Tuning a minibinder against a TfoX N-terminal domain protein

The target is a TfoX N-terminal domain-containing protein from Pleomorphomonadaceae, or possibly one domain of it: MFALCSRRSMVGASMADDGFREFLRDLMEPLGGVAFRKMFGGLSIYQDGMVFALEIDGSLYFKVDDETRGRFVAEDCPQFEYTTKDGRTAQMPYWRAPERLYDEPDEFLDWCRAAVGVARRSEAAKAEEKARKASRKRKAAADTH

The starting design is a helical minibinder of 76 residues: MERERERREAIEFFEMLFEELAERLSPRFSRAILEAARERILEYLRNGPPEINIRELLGRFHDAVEQLAKEERAAQ

Predicted starting complex, target first:
């Protein structure tokens, strides 16, 4: 039994990606307005042009913030992480969906809606910060009159 | 053809994530350093091997940010 065979089977990416994408599309259909973009070894998943989830290495990750983190912690869901060359780990604000949700369509959609909520709050915060910066620029320009 | 599409998709994916990466790193690193690291990653993707995975790409970006910051400090 080779560790490589286990890794390849677990990552069986090309066939698993297509089948898993169709499965996710079916589960997410009631959400409405969901788009999938194929990436190298993964997918990005959008609603209304806002990314709310990623599929990486055959695993679904939801966007998470302080309002939604608790449910992921409660289910021991790992946060997406990457490693720098000095061996330290760093994280993105995406957490793996608990596998049990794939058998719970209504609850799965609740978790999707929570992730969409995170994406909407993030976009609203960015727009507000941009507006504050633009306001400071206009004030500064007026003061140099 | 297929490689060109994959390269374009990798670039689009990285660009999508860049603002989230930059936002997380901006307390520690200037925007100028983050933008310089972004350009290094884009050049790597335009010229580099096609089979890089997402975790390795994010690691390379973070490494580039830290290296550029180290070089800036050394030049002061």

The site is built largely from target strands and loops. It offers nonpolar and aromatic side chains, including M39, F40, I56, F80, Y82, M92 and Y94, along with charged ones such as D57 and K63. The binder meets this surface mainly with helices 1 and 3. Every structure here is computed, and every statement about binding is drawn from those models without measurement. Mutations are always in the binder, and target residues are identified as such. Each variant is made from, and compared with, the best design so far, called the working design.

The first variant is R55H, in helix 3. The arginine forms a salt bridge with target D57, hydrogen bonds to target Y61 and the E81 backbone, and rests against target F80. Predicted binding is essentially unchanged, and the mutation is not kept. Histidine hydrogen bonds to target D57 and still meets target F80, while binder L45 and I54 gain contacts with target F40. These gains may offset the lost interactions.

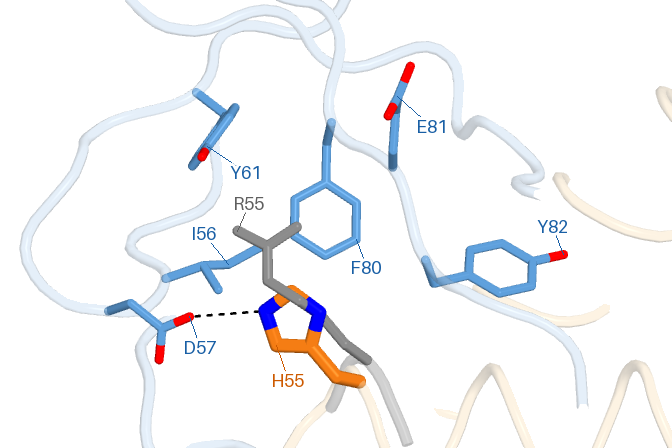
R55H is shown with the old side chain in gray, the new one in orange and target residues, including D57, Y61 and F80, in blue. Dashes in these pictures mark polar contacts in a single prediction; the text follows the consensus of the predictions, so the two can differ.

R55F replaces the same arginine, and its polar links to target D57, Y61 and E81, with a nonpolar ring. This variant also scores level with the working design, so R55 stays. Phenylalanine lies against target I56, F80 and Y82, which suggests that hydrophobic contact can substitute for the salt bridge here.

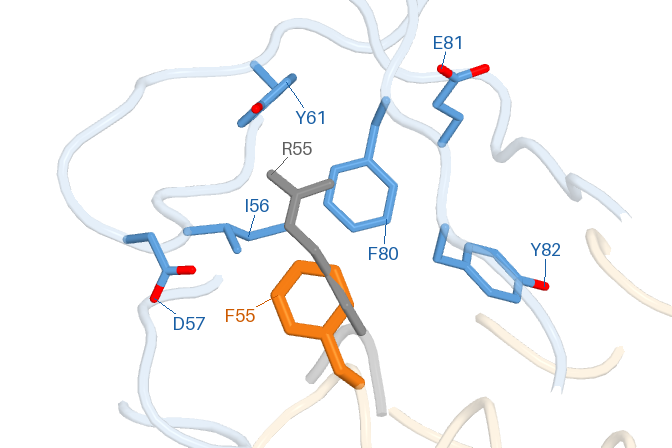
R55F is shown among target I56, D57, F80 and Y82.

In helix 1, E20W removes a glutamate that pairs with target K63 and both contacts and hydrogen bonds to target Y94. The modelled interaction is about as strong as before, and E20 is retained. The binder shifts, with tryptophan settling against target Q91, M92 and P93 while binder R24 and R55 lose hydrogen bonds. The added nonpolar contact seems only to repay what is given up.

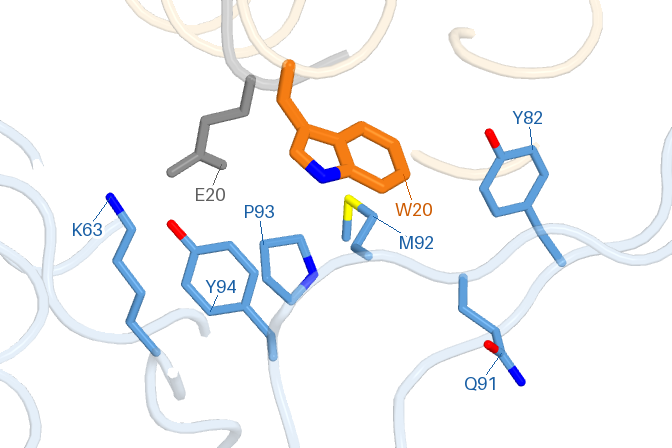
E20W is shown with target K63, Q91, M92, P93 and Y94.

The next variant combines L17Y and E66L. L17, in helix 1, only grazes target M92 and Y94, and E66, in helix 3, sits near the like-charged target D86. The pair is predicted to weaken binding and is dropped. Tyrosine reaches target V51, L54, M92 and Y94, and leucine meets target T84. These apparently favorable contacts do not explain the result, although burying the tyrosine hydroxyl could carry a cost.

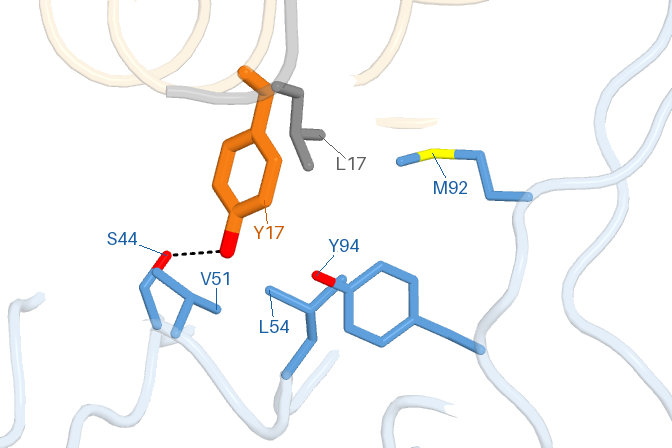
L17Y is shown with target V51, L54, M92 and Y94.

F13G removes a helix 1 ring that leans on target M39. The modelled interaction gets stronger, and this variant becomes the working design. Glycine itself hardly reaches target M39 and F40, but other residues along the helix gain contacts: M16 with target M39, L17 with target F40, and L21 with target Y82. Glycine usually destabilizes a helix, so the likely benefit is space, with the loss of the ring letting helix 1 sit more snugly.

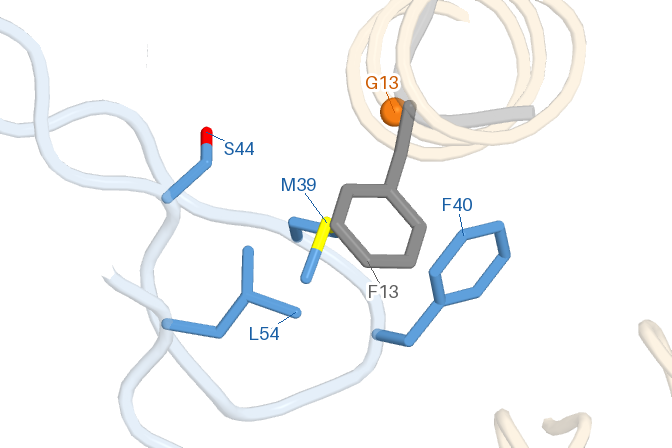
F13G is shown beside target M39, F40, S44 and L54.

L45K and Q67V alter two residues at the fringe of the interface. L45, in helix 2, brushes target F40, and Q67, in helix 3, brushes target K85. The variant scores far below the working design and is discarded. Lysine lies against target F40, and valine finds no lasting partner. Binder L17 and I52 lose target F40, and M16 loses target M39. A charge may be disrupting this hydrophobic cluster, though the two mutations are not tested separately.

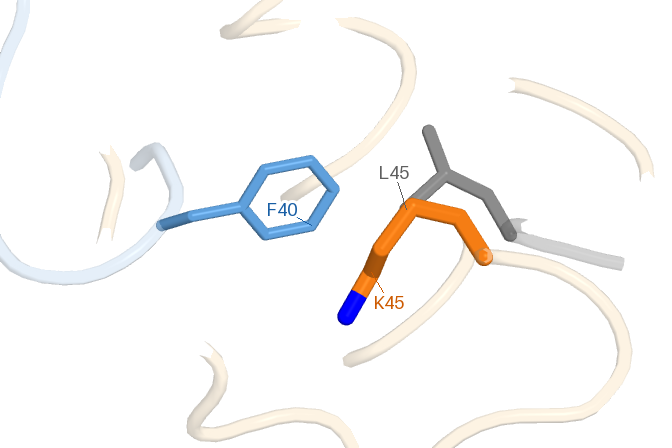
L45K is shown next to target F40.

L17M is then paired with R55E. In the working design, L17 contacts target M39 and F40, while R55 pairs with target D57 and touches target F80, E81 and Y82. Together the mutations are predicted to diminish binding, and neither is kept. Methionine turns to target L54 and M92, and binder M16 loses target M39. Glutamate keeps contact with target F80 but puts negative charge beside target D57. Since histidine and phenylalanine are tolerated at 55, repulsion is a plausible cause, but so is the loosened hold of helix 1.

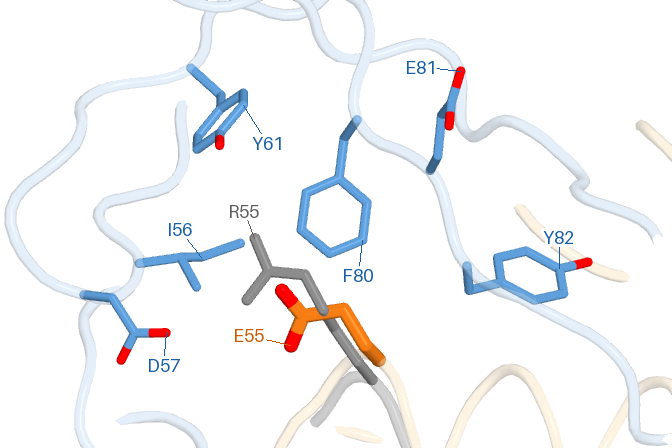
R55E is shown with target D57, Y61, F80 and Y82.

L57V and Q67R both fall in helix 3, where L57 rests on target F40 and Q67 skims target K85. Predicted binding holds steady, and the working design stands. Valine still reaches target F40, and arginine makes no persistent contact, so the interface apparently changes little.

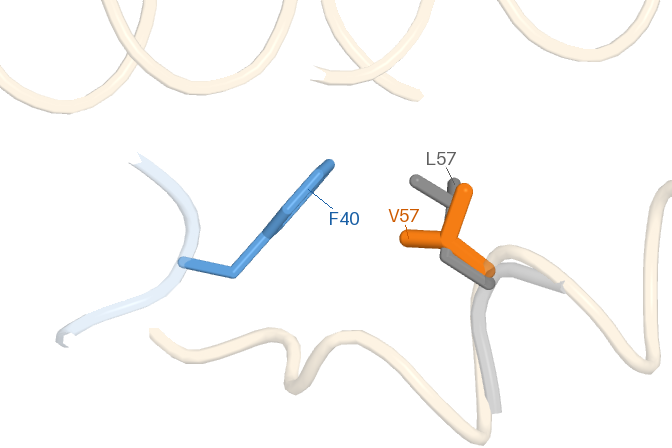
L57V is shown against target F40.

E66M replaces a glutamate that lies near target D86 and forms a salt bridge with target R88. The variant scores about the same and is not adopted. Methionine contacts target T84. Removing the charge gives up both a repulsion and an attraction, which may roughly cancel.

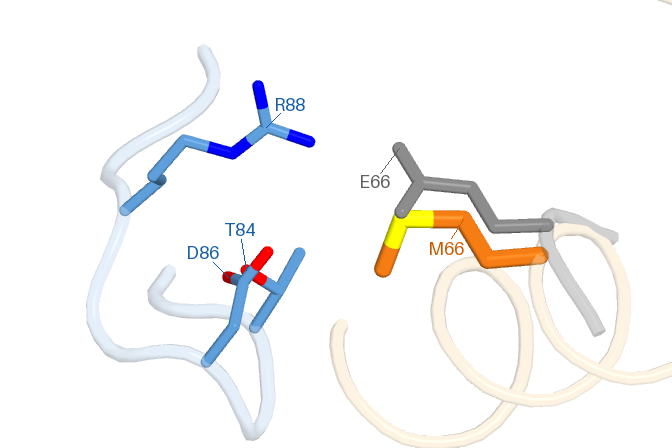
E66M is shown with target T84, D86 and R88.

I52L changes the branching of a loop residue that sits against target F40. The modelled interaction is neither clearly stronger nor weaker, so I52 remains. Leucine makes only glancing contact with the ring, suggesting that close packing from this position is dispensable in this design.

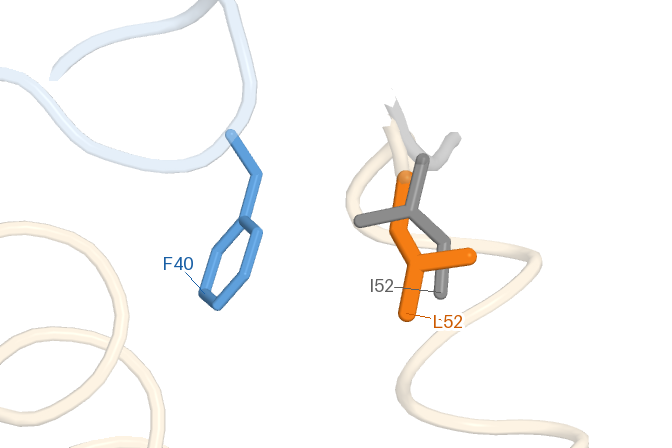
I52L is shown near target F40.

The next variant carries M16Y and I54M. M16, in helix 1, touches target M39 and V51, and I54, in helix 3, touches target I56 and F80. The modelled interaction gets weaker, and the pair is set aside. Tyrosine keeps target V51 and hydrogen bonds to target K63, but leaves target M39. The new methionine contacts target M39 and I56 and makes a backbone hydrogen bond with target F40, but leaves target F80. The added hydrogen bonds may not make up for the altered nonpolar fit, and either mutation could be responsible.

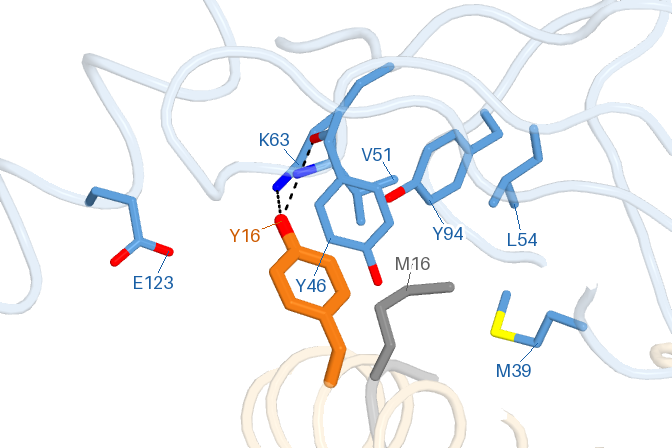
M16Y is shown among target M39, Y46, V51 and K63.

E20T comes with L57E. E20 pairs with target K63, hydrogen bonds to target Y94 and contacts target M92, while L57 lies on target F40. No clear change in binding is predicted, and both mutations are left behind. Threonine trades the polar links for contact with target M92 and P93, and E57 still meets target F40, probably through its methylene groups. As with E20W, nonpolar contact appears able to stand in for the salt bridge.

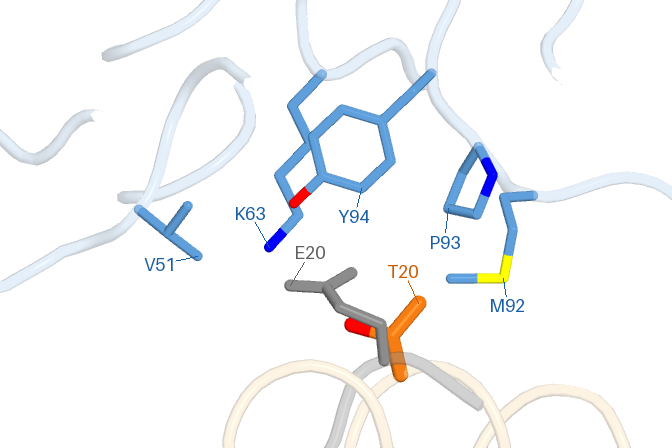
E20T is shown with target K63, M92, P93 and Y94.

L45W puts a large ring where leucine lightly touches target F40. This variant scores below the working design and is rejected. Tryptophan does engage target F40, but binder L17 loses that residue and M16 loses target M39. The same losses accompany the variant containing L45K, so a longer or bulkier side chain at 45 may compete with helix 1 for this patch.

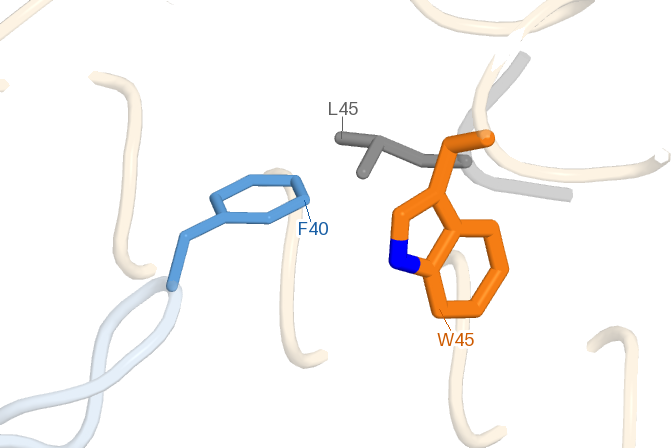
L45W is shown beside target F40, with the old binder laid onto the new pose.

E20D and R24I lie one turn apart in helix 1. E20 engages target K63, M92 and Y94, and R24 rests against target Q91 and hydrogen bonds to its backbone. The combination is predicted to boost binding, and both mutations join F13G in the working design. The shorter aspartate preserves the links to target K63 and Y94 and adds contact with target P93, while isoleucine covers target M92 and P93. Binder E19 gains a salt bridge with target K126, and L45 closes on target F40. The pair probably helps by adding nonpolar contact while keeping the polar links at 20, though neither mutation can be credited alone.

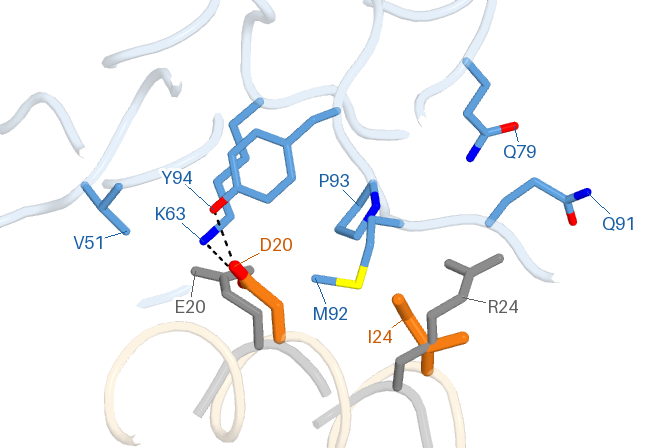
E20D and R24I are shown with target K63, Q91, M92, P93 and Y94.

E19R and I52L follow, changing the glutamate that pairs with target K126 and the isoleucine that rests on target F40. They are predicted to weaken binding greatly and are not kept. Arginine finds a salt bridge with target E123 but lies near the positive target K126, and leucine only skims target F40 and G41. Helix 1 gains some contacts, yet M16 and L17 lose target M39 and F40, respectively. I52L alone is neutral in the earlier working design, which points toward the charge reversal without proving it responsible.

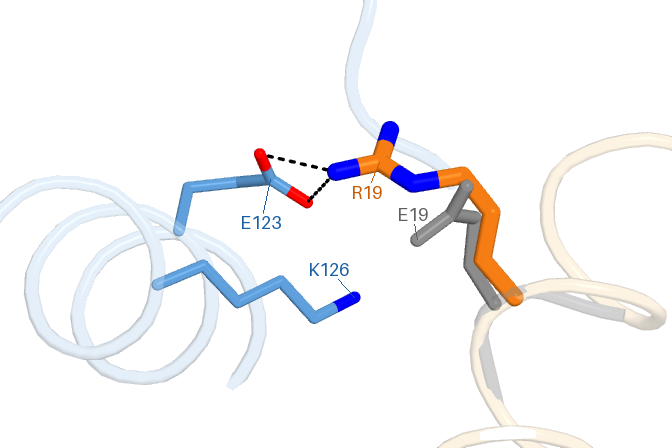
E19R is shown with target E123 and K126.

I54V trims a side chain that contacts target I56 and F80. The variant scores on a par with the working design, which keeps I54. Valine reaches the same partners, and binder R55 gains a hydrogen bond to target Y61. A smaller branched side chain seems sufficient here.

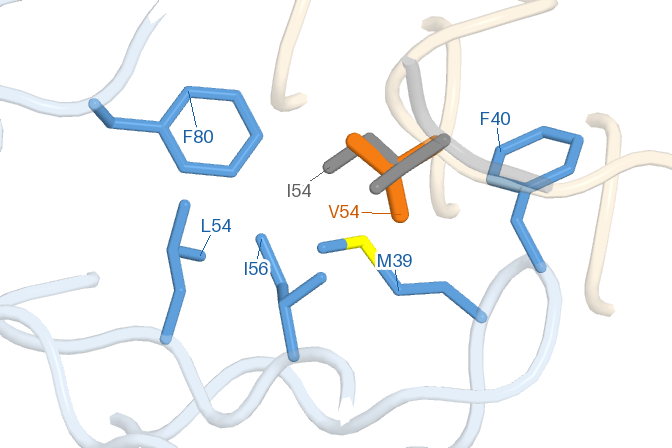
I54V is shown among target F40, I56 and F80.

G13Y and H62Y introduce two tyrosines. G13 makes only faint contact with target M39 and F40, while H62, in helix 3, lies against target Y82 and T84 and hydrogen bonds to the former. The modelled interaction gets much weaker, and the variant is discarded. Y13 contacts target M39, F40 and S44, but binder F14 loses target F40 and M16 loses target M39. Y62 extends to target A90 but lacks the hydrogen bond. Renewed crowding at 13 would fit the F13G result, although H62Y may contribute too.

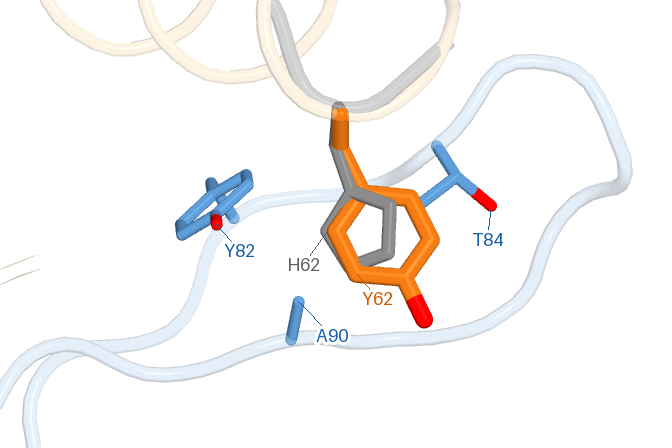
H62Y is shown with target Y82, T84 and A90.

The best design overall carries F13G, E20D and R24I. It scores far above the starting design in predicted binding, and its interface is modelled with confidence.

Its sequence is: MERERERREAIEGFEMLFEDLAEILSPRFSRAILEAARERILEYLRNGPPEINIRELLGRFHDAVEQLAKEERAAQ

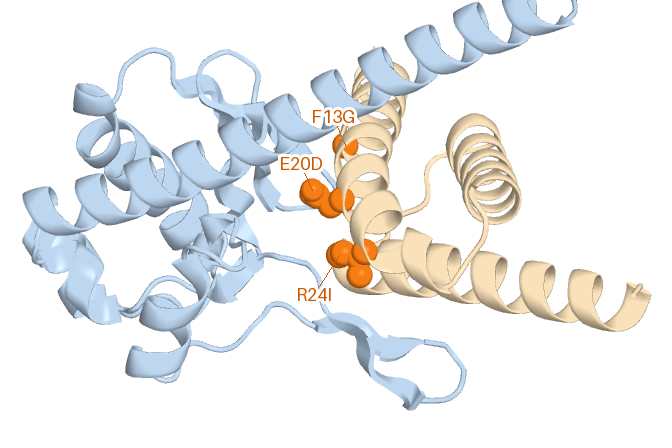
The whole final complex is shown with the target in pale blue, the binder in pale orange and the side chains that differ from the start as orange spheres.

The predictions favor a binder that surrounds target M39 and F40 with nonpolar side chains, here A10, F14, M16, L17, L45, I52 and L57, with glycine leaving room at 13. The contact between binder M16 and target M39 is especially telling, since every variant that scores lower after F13G loses it. Farther along helix 1, the favored combination is aspartate at 20, facing target K63 and Y94, with isoleucine at 24 over target M92 and P93. Nearby, L21 meets target Y82 and M92, and an acid at 19 complements target K126.

In helix 3, the models retain branched nonpolar residues at 54 and 58 against target I56, F80 and Y82, with H62 and D63 hydrogen bonding to target Y82 and the K85 backbone. Binder positions 55, 57 and 66 accept several kinds of side chain with little predicted effect. The predictions disfavor large rings at 13 and 45. Less certainly, because the evidence comes from paired mutations, they also disfavor tyrosine at 16 or 17, lysine at 45, and like charges facing target D57 or K126. On this surface, a mutation is best judged by the contacts its neighbors keep as well as by those it makes itself.